Nanobody substitutions against a gamma-butyrobetaine hydroxylase-like domain

The target was the gamma-butyrobetaine hydroxylase-like N-terminal domain-containing protein from Gammaproteobacteria.

Target sequence: MNLPGNCPAPLAIRNRRNTRSLVIQWTETDAHEISWIELRGSCPCAGCRANRLRGNISLVAEDIAITAIHHMGYGVQLVFSDGHDRGIFPWVYLAKKRC

Starting nanobody, numbered sequentially along the chain: EVQLVESGGGLVQAGGSLRLFCAASGFTVSDYAIAWLRQAPGKRREWVADILTDGTTYYADSVKDRFTISRDNAKNTVSLQMNSLKPEDTAIYFCARVDSYFDDDGGEWVIRWGYWGQGTQVTVSS

Every structure and outcome here was computed by a prediction model, and none was measured in an experiment.

1. The first mutant had isoleucine in place of Tyr58 in the binder's CDR2. The starting design could not be placed reliably on the target, so the tyrosine had no assignable partners. The mutant scored below the start, which remained the running best. Its placement was also uncertain, leaving no structural explanation for the cost of trading a ring for a branched chain.

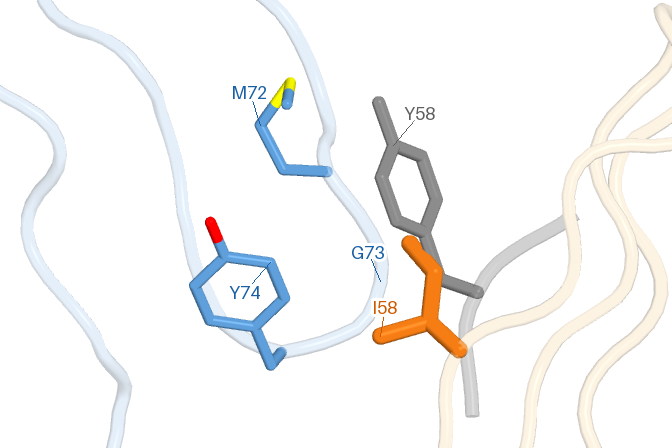
Isoleucine (orange) in place of binder Tyr58 (gray), with target Met72, Gly73 and Tyr74 in blue. In every panel, a dashed line is a polar contact in that particular model; the description keeps to bonds found in a majority of the models.

2. Isoleucine in place of Val110 slightly enlarged a hydrophobic side chain in the binder's CDR3, whose contacts were likewise unknown. This substitution was expected to hurt and was dropped. No dependable binding mode emerged to show why.

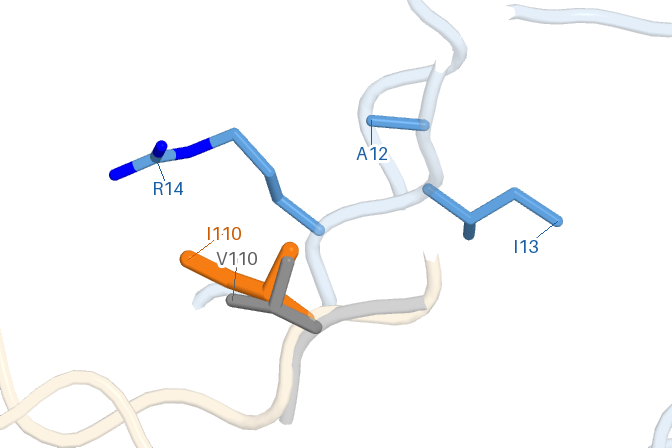
Isoleucine in place of binder Val110, with target Ala12, Ile13 and Arg14.

3. Histidine in place of Asp50 exchanged a small acid in the binder's CDR2, with no established partners, for a larger ring. The mutant was expected to be a weaker binder than the start and was set aside. The complex remained too uncertain to interpret.

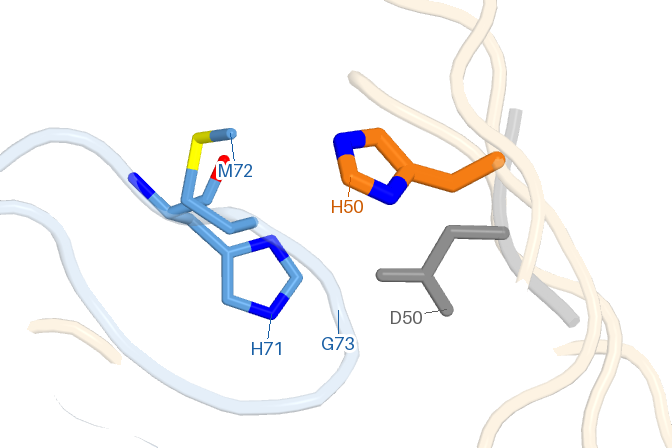
Histidine in place of binder Asp50, with target His71, Met72 and Gly73.

4. Aspartate in place of the binder's Val110 put a negative charge at a CDR3 position whose contacts were still undefined. It scored below the start, again without a settled position on the target. Valine stayed, having outscored both a larger hydrophobic residue and an acidic one.

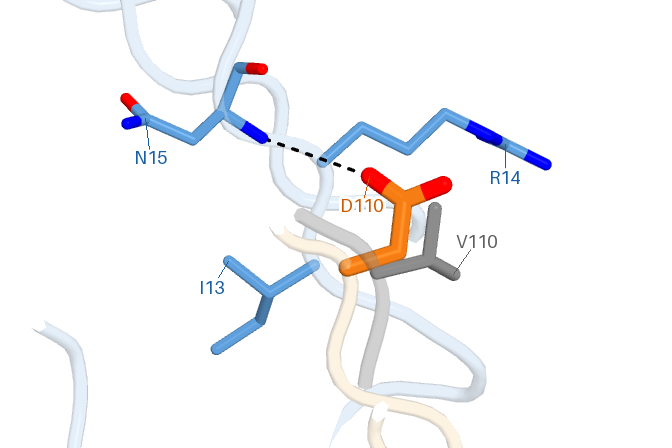
Aspartate in place of binder Val110, with target Ile13, Arg14 and Asn15.

5. Threonine in place of Gly106 added a branched side chain to the binder's CDR3, where the glycine had no assignable contacts. The mutant was expected to be a far stronger binder and became the running best. Thr106 made no consistent contact with the target, so direct interactions did not explain the gain. Threonine allows fewer backbone conformations than glycine, and it may have biased the loop toward a shape that fitted the target.

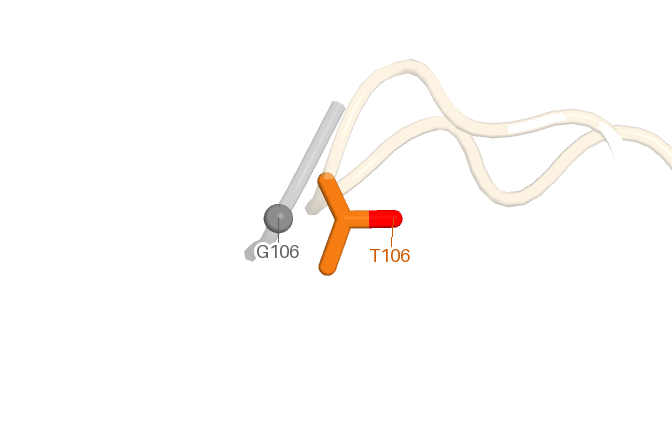
Threonine in place of binder Gly106, with no target residue near enough to draw.

6. Arginine in place of Thr56 introduced a long, positive side chain in the binder's CDR2, where the threonine had no lasting contact with the target. The substitution was expected to help and was carried forward with Thr106. Arg56 only grazed target Met72, while a salt bridge appeared elsewhere, between binder framework Arg44 and target Asp30. The benefit may therefore have been indirect, perhaps a small change in how the nanobody sat.

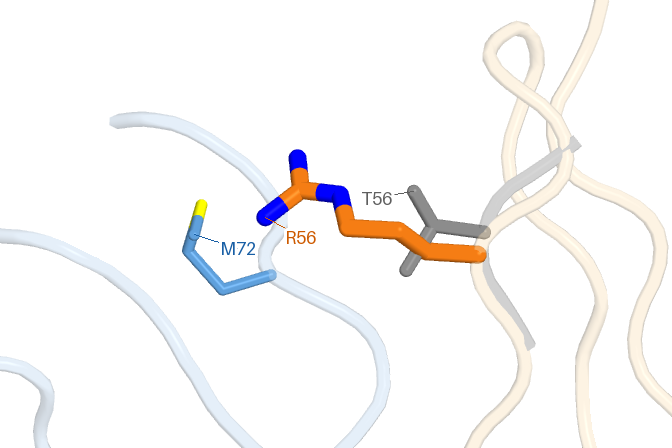
Arginine in place of binder Thr56, with target Met72.

7. Histidine in place of the binder's Tyr58 changed a CDR2 ring that now lay against Met72 and Tyr74 in a target loop. The mutant scored far below the running best and was discarded. The nanobody could no longer be positioned with confidence. A smaller, more polar ring plausibly made a poor partner for the methionine and tyrosine, though there was no reliable structure to confirm this.

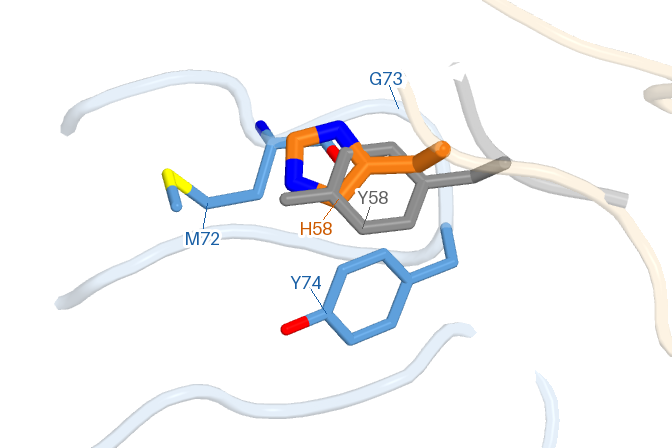
Histidine in place of binder Tyr58, with target Met72, Gly73 and Tyr74.

8. Leucine in place of Ile111 moved a side-chain branch in the binder's CDR3. The isoleucine had formed a backbone hydrogen bond with target Ile13 and nestled against target Ile69 and His71. This change was expected to hurt greatly and was not kept. Leu111 retained the backbone bond and His71 but lost Ile69. Binder Trp47 also parted from target Trp91, and binder Trp109 from target Thr67 and Ala68. Because the two isomers are similar in size and hydrophobicity, shape was the likely issue.

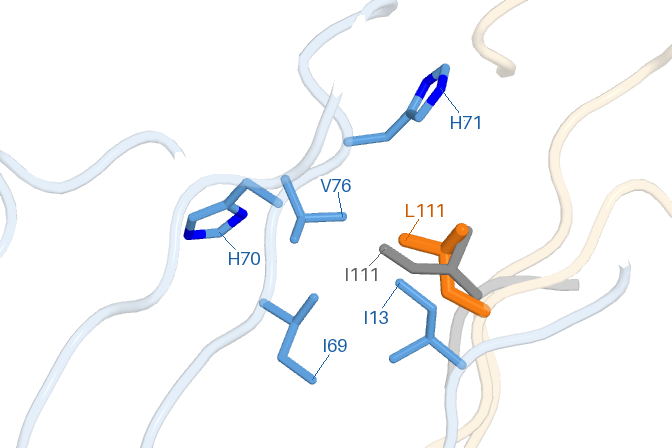
Leucine in place of binder Ile111, with target Ile13, Ile69, His70, His71 and Val76.

9. Glutamine in place of Trp109 put a flexible amide where the binder's CDR3 had a bulky ring. The tryptophan had paired its backbone with target Asn15, hydrogen-bonded to the backbone of target Thr67, and rested on target Ala68 and Ile69. The mutant scored above the running best and replaced it. Gln109 kept the Asn15 pairing and the Ile69 packing, gave up Thr67 and Ala68, and formed a hydrogen bond to the Ile69 backbone. The slimmer side chain may have fitted more easily beside this target strand while still satisfying a backbone polar group.

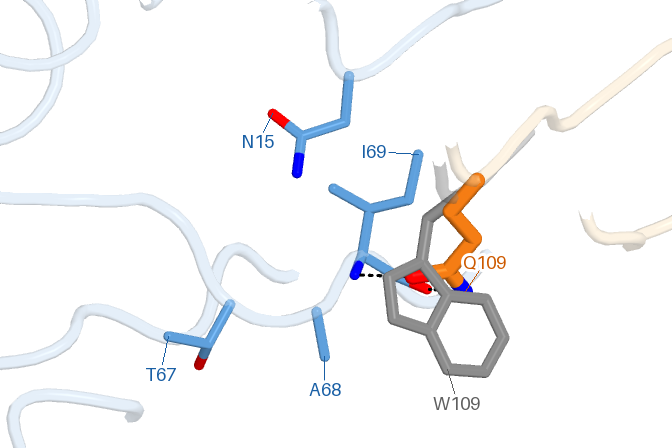
Glutamine in place of binder Trp109, with target Asn15, Thr67, Ala68 and Ile69.

10. Tryptophan in place of the binder's Tyr58 enlarged the ring that leaned on target Met72 and Tyr74. The mutant scored about level with the running best, so tyrosine stayed. Trp58 still lay against Tyr74, but met Met72 through a hydrogen bond to its backbone instead of through packing. The site apparently had room for the larger ring, with the new bond perhaps offsetting the lost contact.

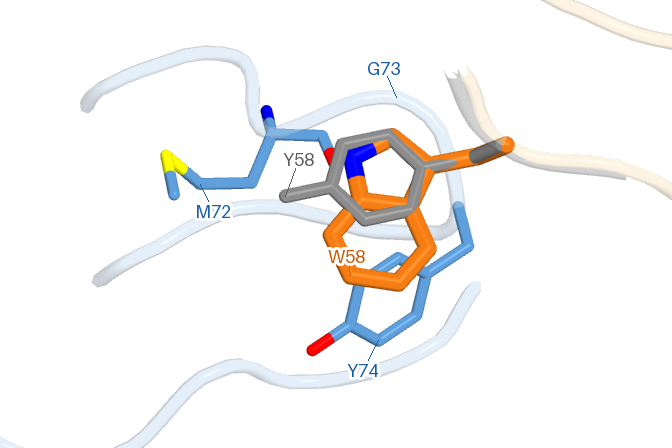
Tryptophan in place of binder Tyr58, with target Met72, Gly73 and Tyr74.

11. Methionine in place of the binder's Ile111 offered a longer, unbranched hydrophobic chain. In the running best, the isoleucine touched target Ile69, His70 and His71 and paired its backbone with target Ile13. The mutant was expected to be a much weaker binder and was dropped. Met111 kept all those contacts, so they did not explain the result. Elsewhere, binder Glu108 gained a salt bridge to target Arg16 and binder Trp113 reached target Ala9, but binder Trp47 lost its backbone bond to target Cys7 and its packing against Cys7 and Trp91. As with leucine, a different shape here may have shifted the nanobody at the framework's expense.

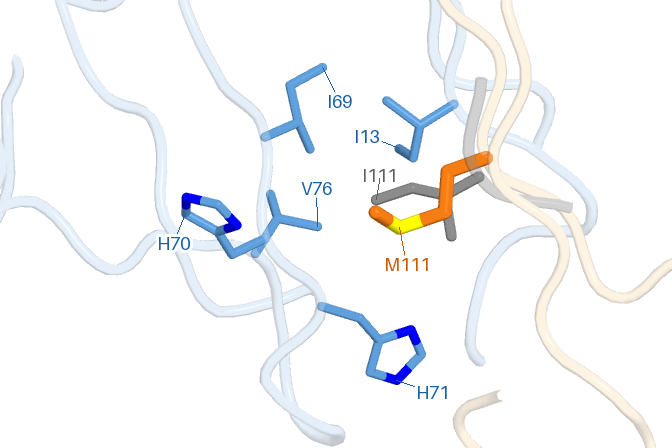
Methionine in place of binder Ile111, with target Ile13, Ile69, His70, His71 and Val76.

12. Histidine in place of the binder's Asp50 was tried on the current running best, in which the aspartate sat against target Gly73. It scored far lower, and aspartate was retained. His50 touched target His71 as well as Gly73 and hydrogen-bonded to the Gly73 backbone, while binder Glu108 gained packing against target Arg17. However, binder Trp47, Ile111 and Trp113 lost their contacts with target Trp91, His70 and His71, respectively. The larger ring probably acted as a wedge, making local contacts while displacing more valuable ones.

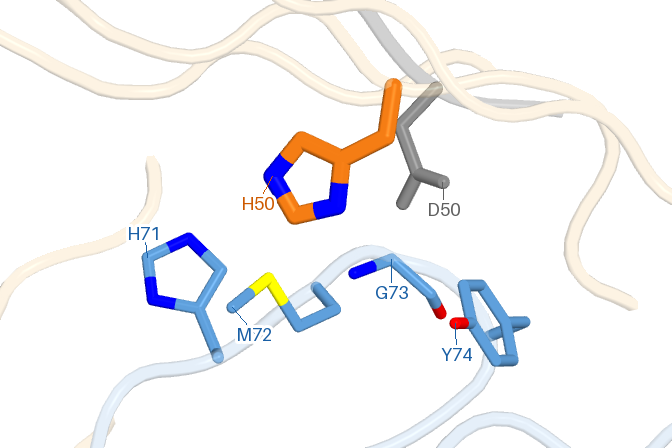
Histidine in place of binder Asp50, with target His71, Met72, Gly73 and Tyr74.

13. Phenylalanine in place of Trp113 put a smaller aromatic ring in the binder's CDR3. The tryptophan had lain against target Pro10, Leu11, Ala12, Ile13, His71 and Trp91, with a backbone hydrogen bond to Leu11. The substitution was expected to hurt and went no further. Only the backbone bond survived, suggesting that phenylalanine was too small to span the largely nonpolar surface covered by the indole.

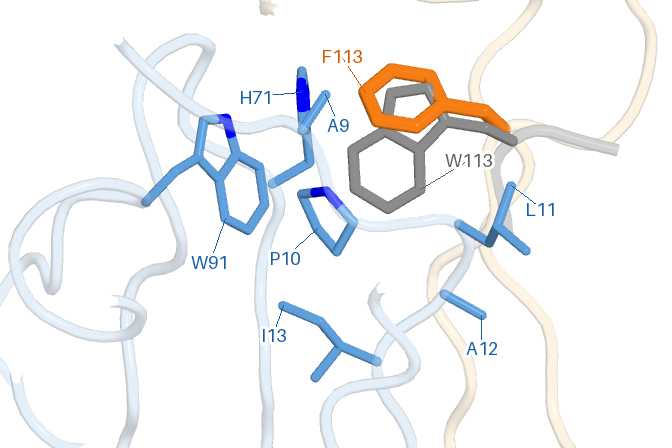
Phenylalanine in place of binder Trp113, with target Ala9 through Ile13, His71 and Trp91.

14. Serine in place of the binder's Gln109 shortened a residue that paired with the backbone of target Asn15 and both touched and hydrogen-bonded to target Ile69. This was expected to make little difference, and glutamine stayed. Ser109 kept the Asn15 pairing and Ile69 packing without the bond to Ile69. Binder Gly107 and Glu108 lost their hydrogen bonds to target Arg17, while Glu108 gained a salt bridge with target Arg16. Either these exchanges balanced, or the glutamine's bond mattered less than simply being smaller than tryptophan.

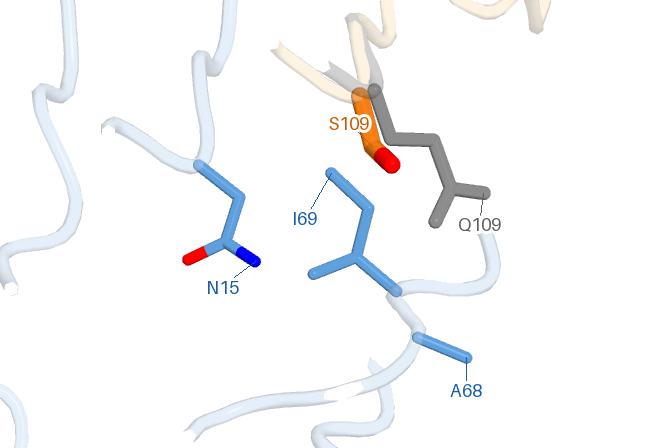
Serine in place of binder Gln109, with target Asn15, Ala68 and Ile69.

15. Threonine in place of Ala33 enlarged a residue in the binder's CDR1 that just brushed target His71. The mutant scored below the running best and was not carried forward. Thr33 made no firmer contact, and binder Ile111 came away from target His70 and His71. The added bulk may have disturbed that neighbouring packing while supplying little of its own.

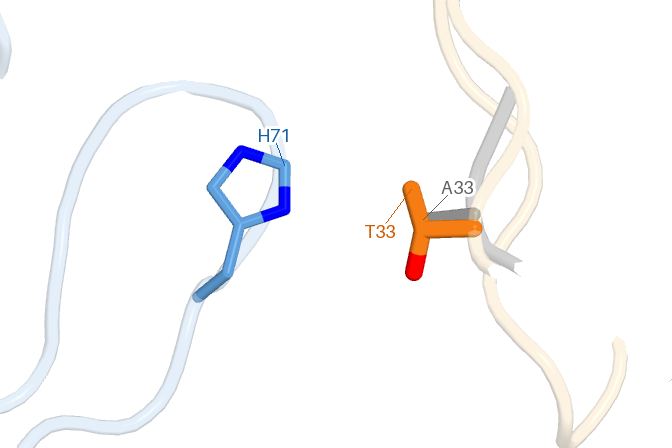
Threonine in place of binder Ala33, with target His71.

16. Valine in place of the binder's Tyr58 put a short, branched side chain where the ring met target Met72 and Tyr74. The mutant was expected to bind about as strongly as the running best, which was unchanged. Val58 settled against target Gly73 and Tyr74. An aromatic ring thus seemed dispensable if a nonpolar side chain could sit well on this loop.

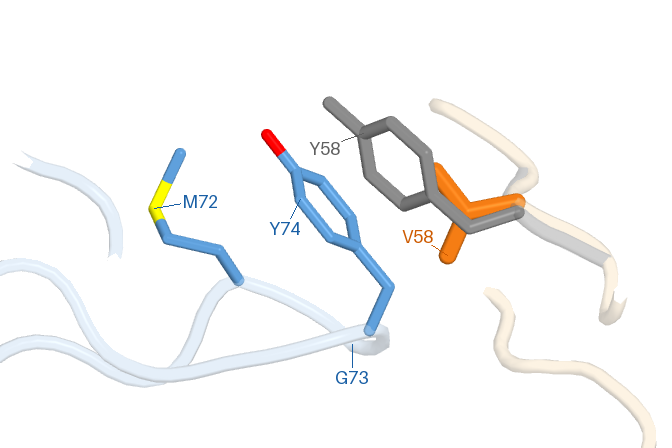
Valine in place of binder Tyr58, with target Met72, Gly73 and Tyr74.

17. Isoleucine in place of the binder's Tyr58 was tried with the tyrosine now resting on target Met72 and Tyr74. The mutant was expected to be a weaker binder, so tyrosine remained. Ile58 touched only Tyr74. Binder Asp50 gained a hydrogen bond to target His71, but binder Trp47 lost target Trp91. Since valine and tryptophan were both tolerated, neither branching nor size alone explained the result. Isoleucine's particular shape may have seated the loop less well.

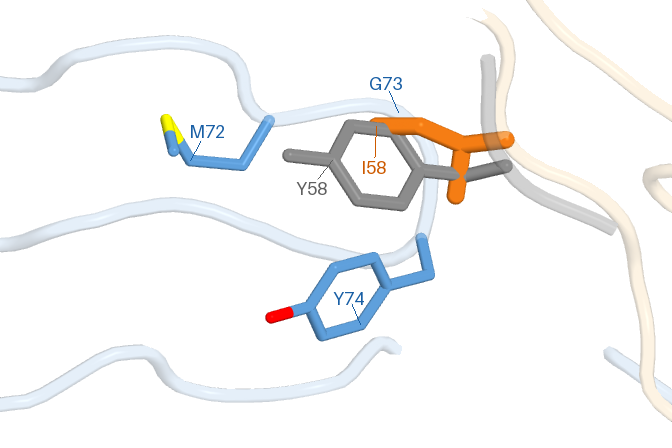
Isoleucine in place of binder Tyr58, with target Met72, Gly73 and Tyr74.

The best design overall was the ninth mutant, with arginine in place of Thr56, threonine in place of Gly106 and glutamine in place of Trp109. It scored far above the start, and its interface was predicted with confidence.

Final sequence: EVQLVESGGGLVQAGGSLRLFCAASGFTVSDYAIAWLRQAPGKRREWVADILTDGRTYYADSVKDRFTISRDNAKNTVSLQMNSLKPEDTAIYFCARVDSYFDDDTGEQVIRWGYWGQGTQVTVSS

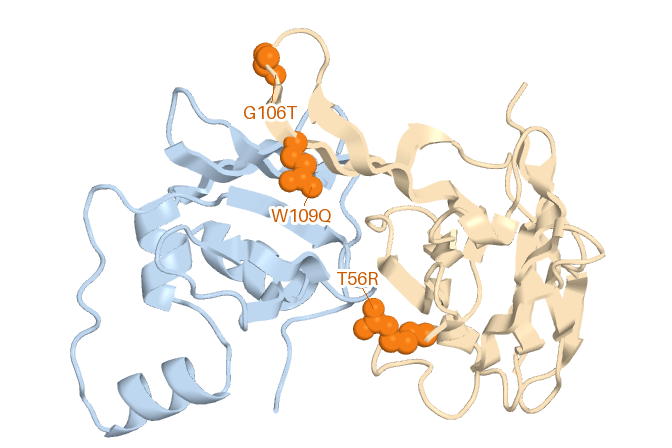
The whole final complex, with the target in pale blue, the binder in pale orange and side chains that differ from the start as orange spheres.

The predictions favored a binder whose CDR3 ran alongside a target strand, with the backbones of binder Gln109, Ile111 and Trp113 bonded to target Asn15, Ile13 and Leu11, respectively. Position 111 called for isoleucine against target Ile69 through His71, and position 113 for the broad ring of tryptophan. At 109, glutamine was preferred to tryptophan, and serine did about as well as glutamine. Binder Thr106, and to a lesser degree Arg56, were favored despite little or no direct contact. Binder Asp103 and Glu108 formed salt bridges with target Arg14, although neither was varied.

The framework and CDR2 supplied much of the remaining modelled interface. Binder Arg45 and Trp47 paired with the backbones of target Ala9 and Cys7, and Trp47 also lay against target Trp91, a contact lost in several lower-scoring mutants. Facing the target loop from Met72 to Tyr74, binder position 58 accepted tyrosine, tryptophan or valine.

On the binder, the predictions argued against histidine or isoleucine at 58, leucine or methionine at 111, phenylalanine at 113, and the added bulk of histidine at 50 or threonine at 33. Isoleucine and aspartate at 110 also scored lower, though only in the uncertain starting complex. New hydrogen bonds or salt bridges did not compensate in mutants that lost packing around binder Trp47, Ile111 or Trp113, so the predictions favored keeping those residues seated.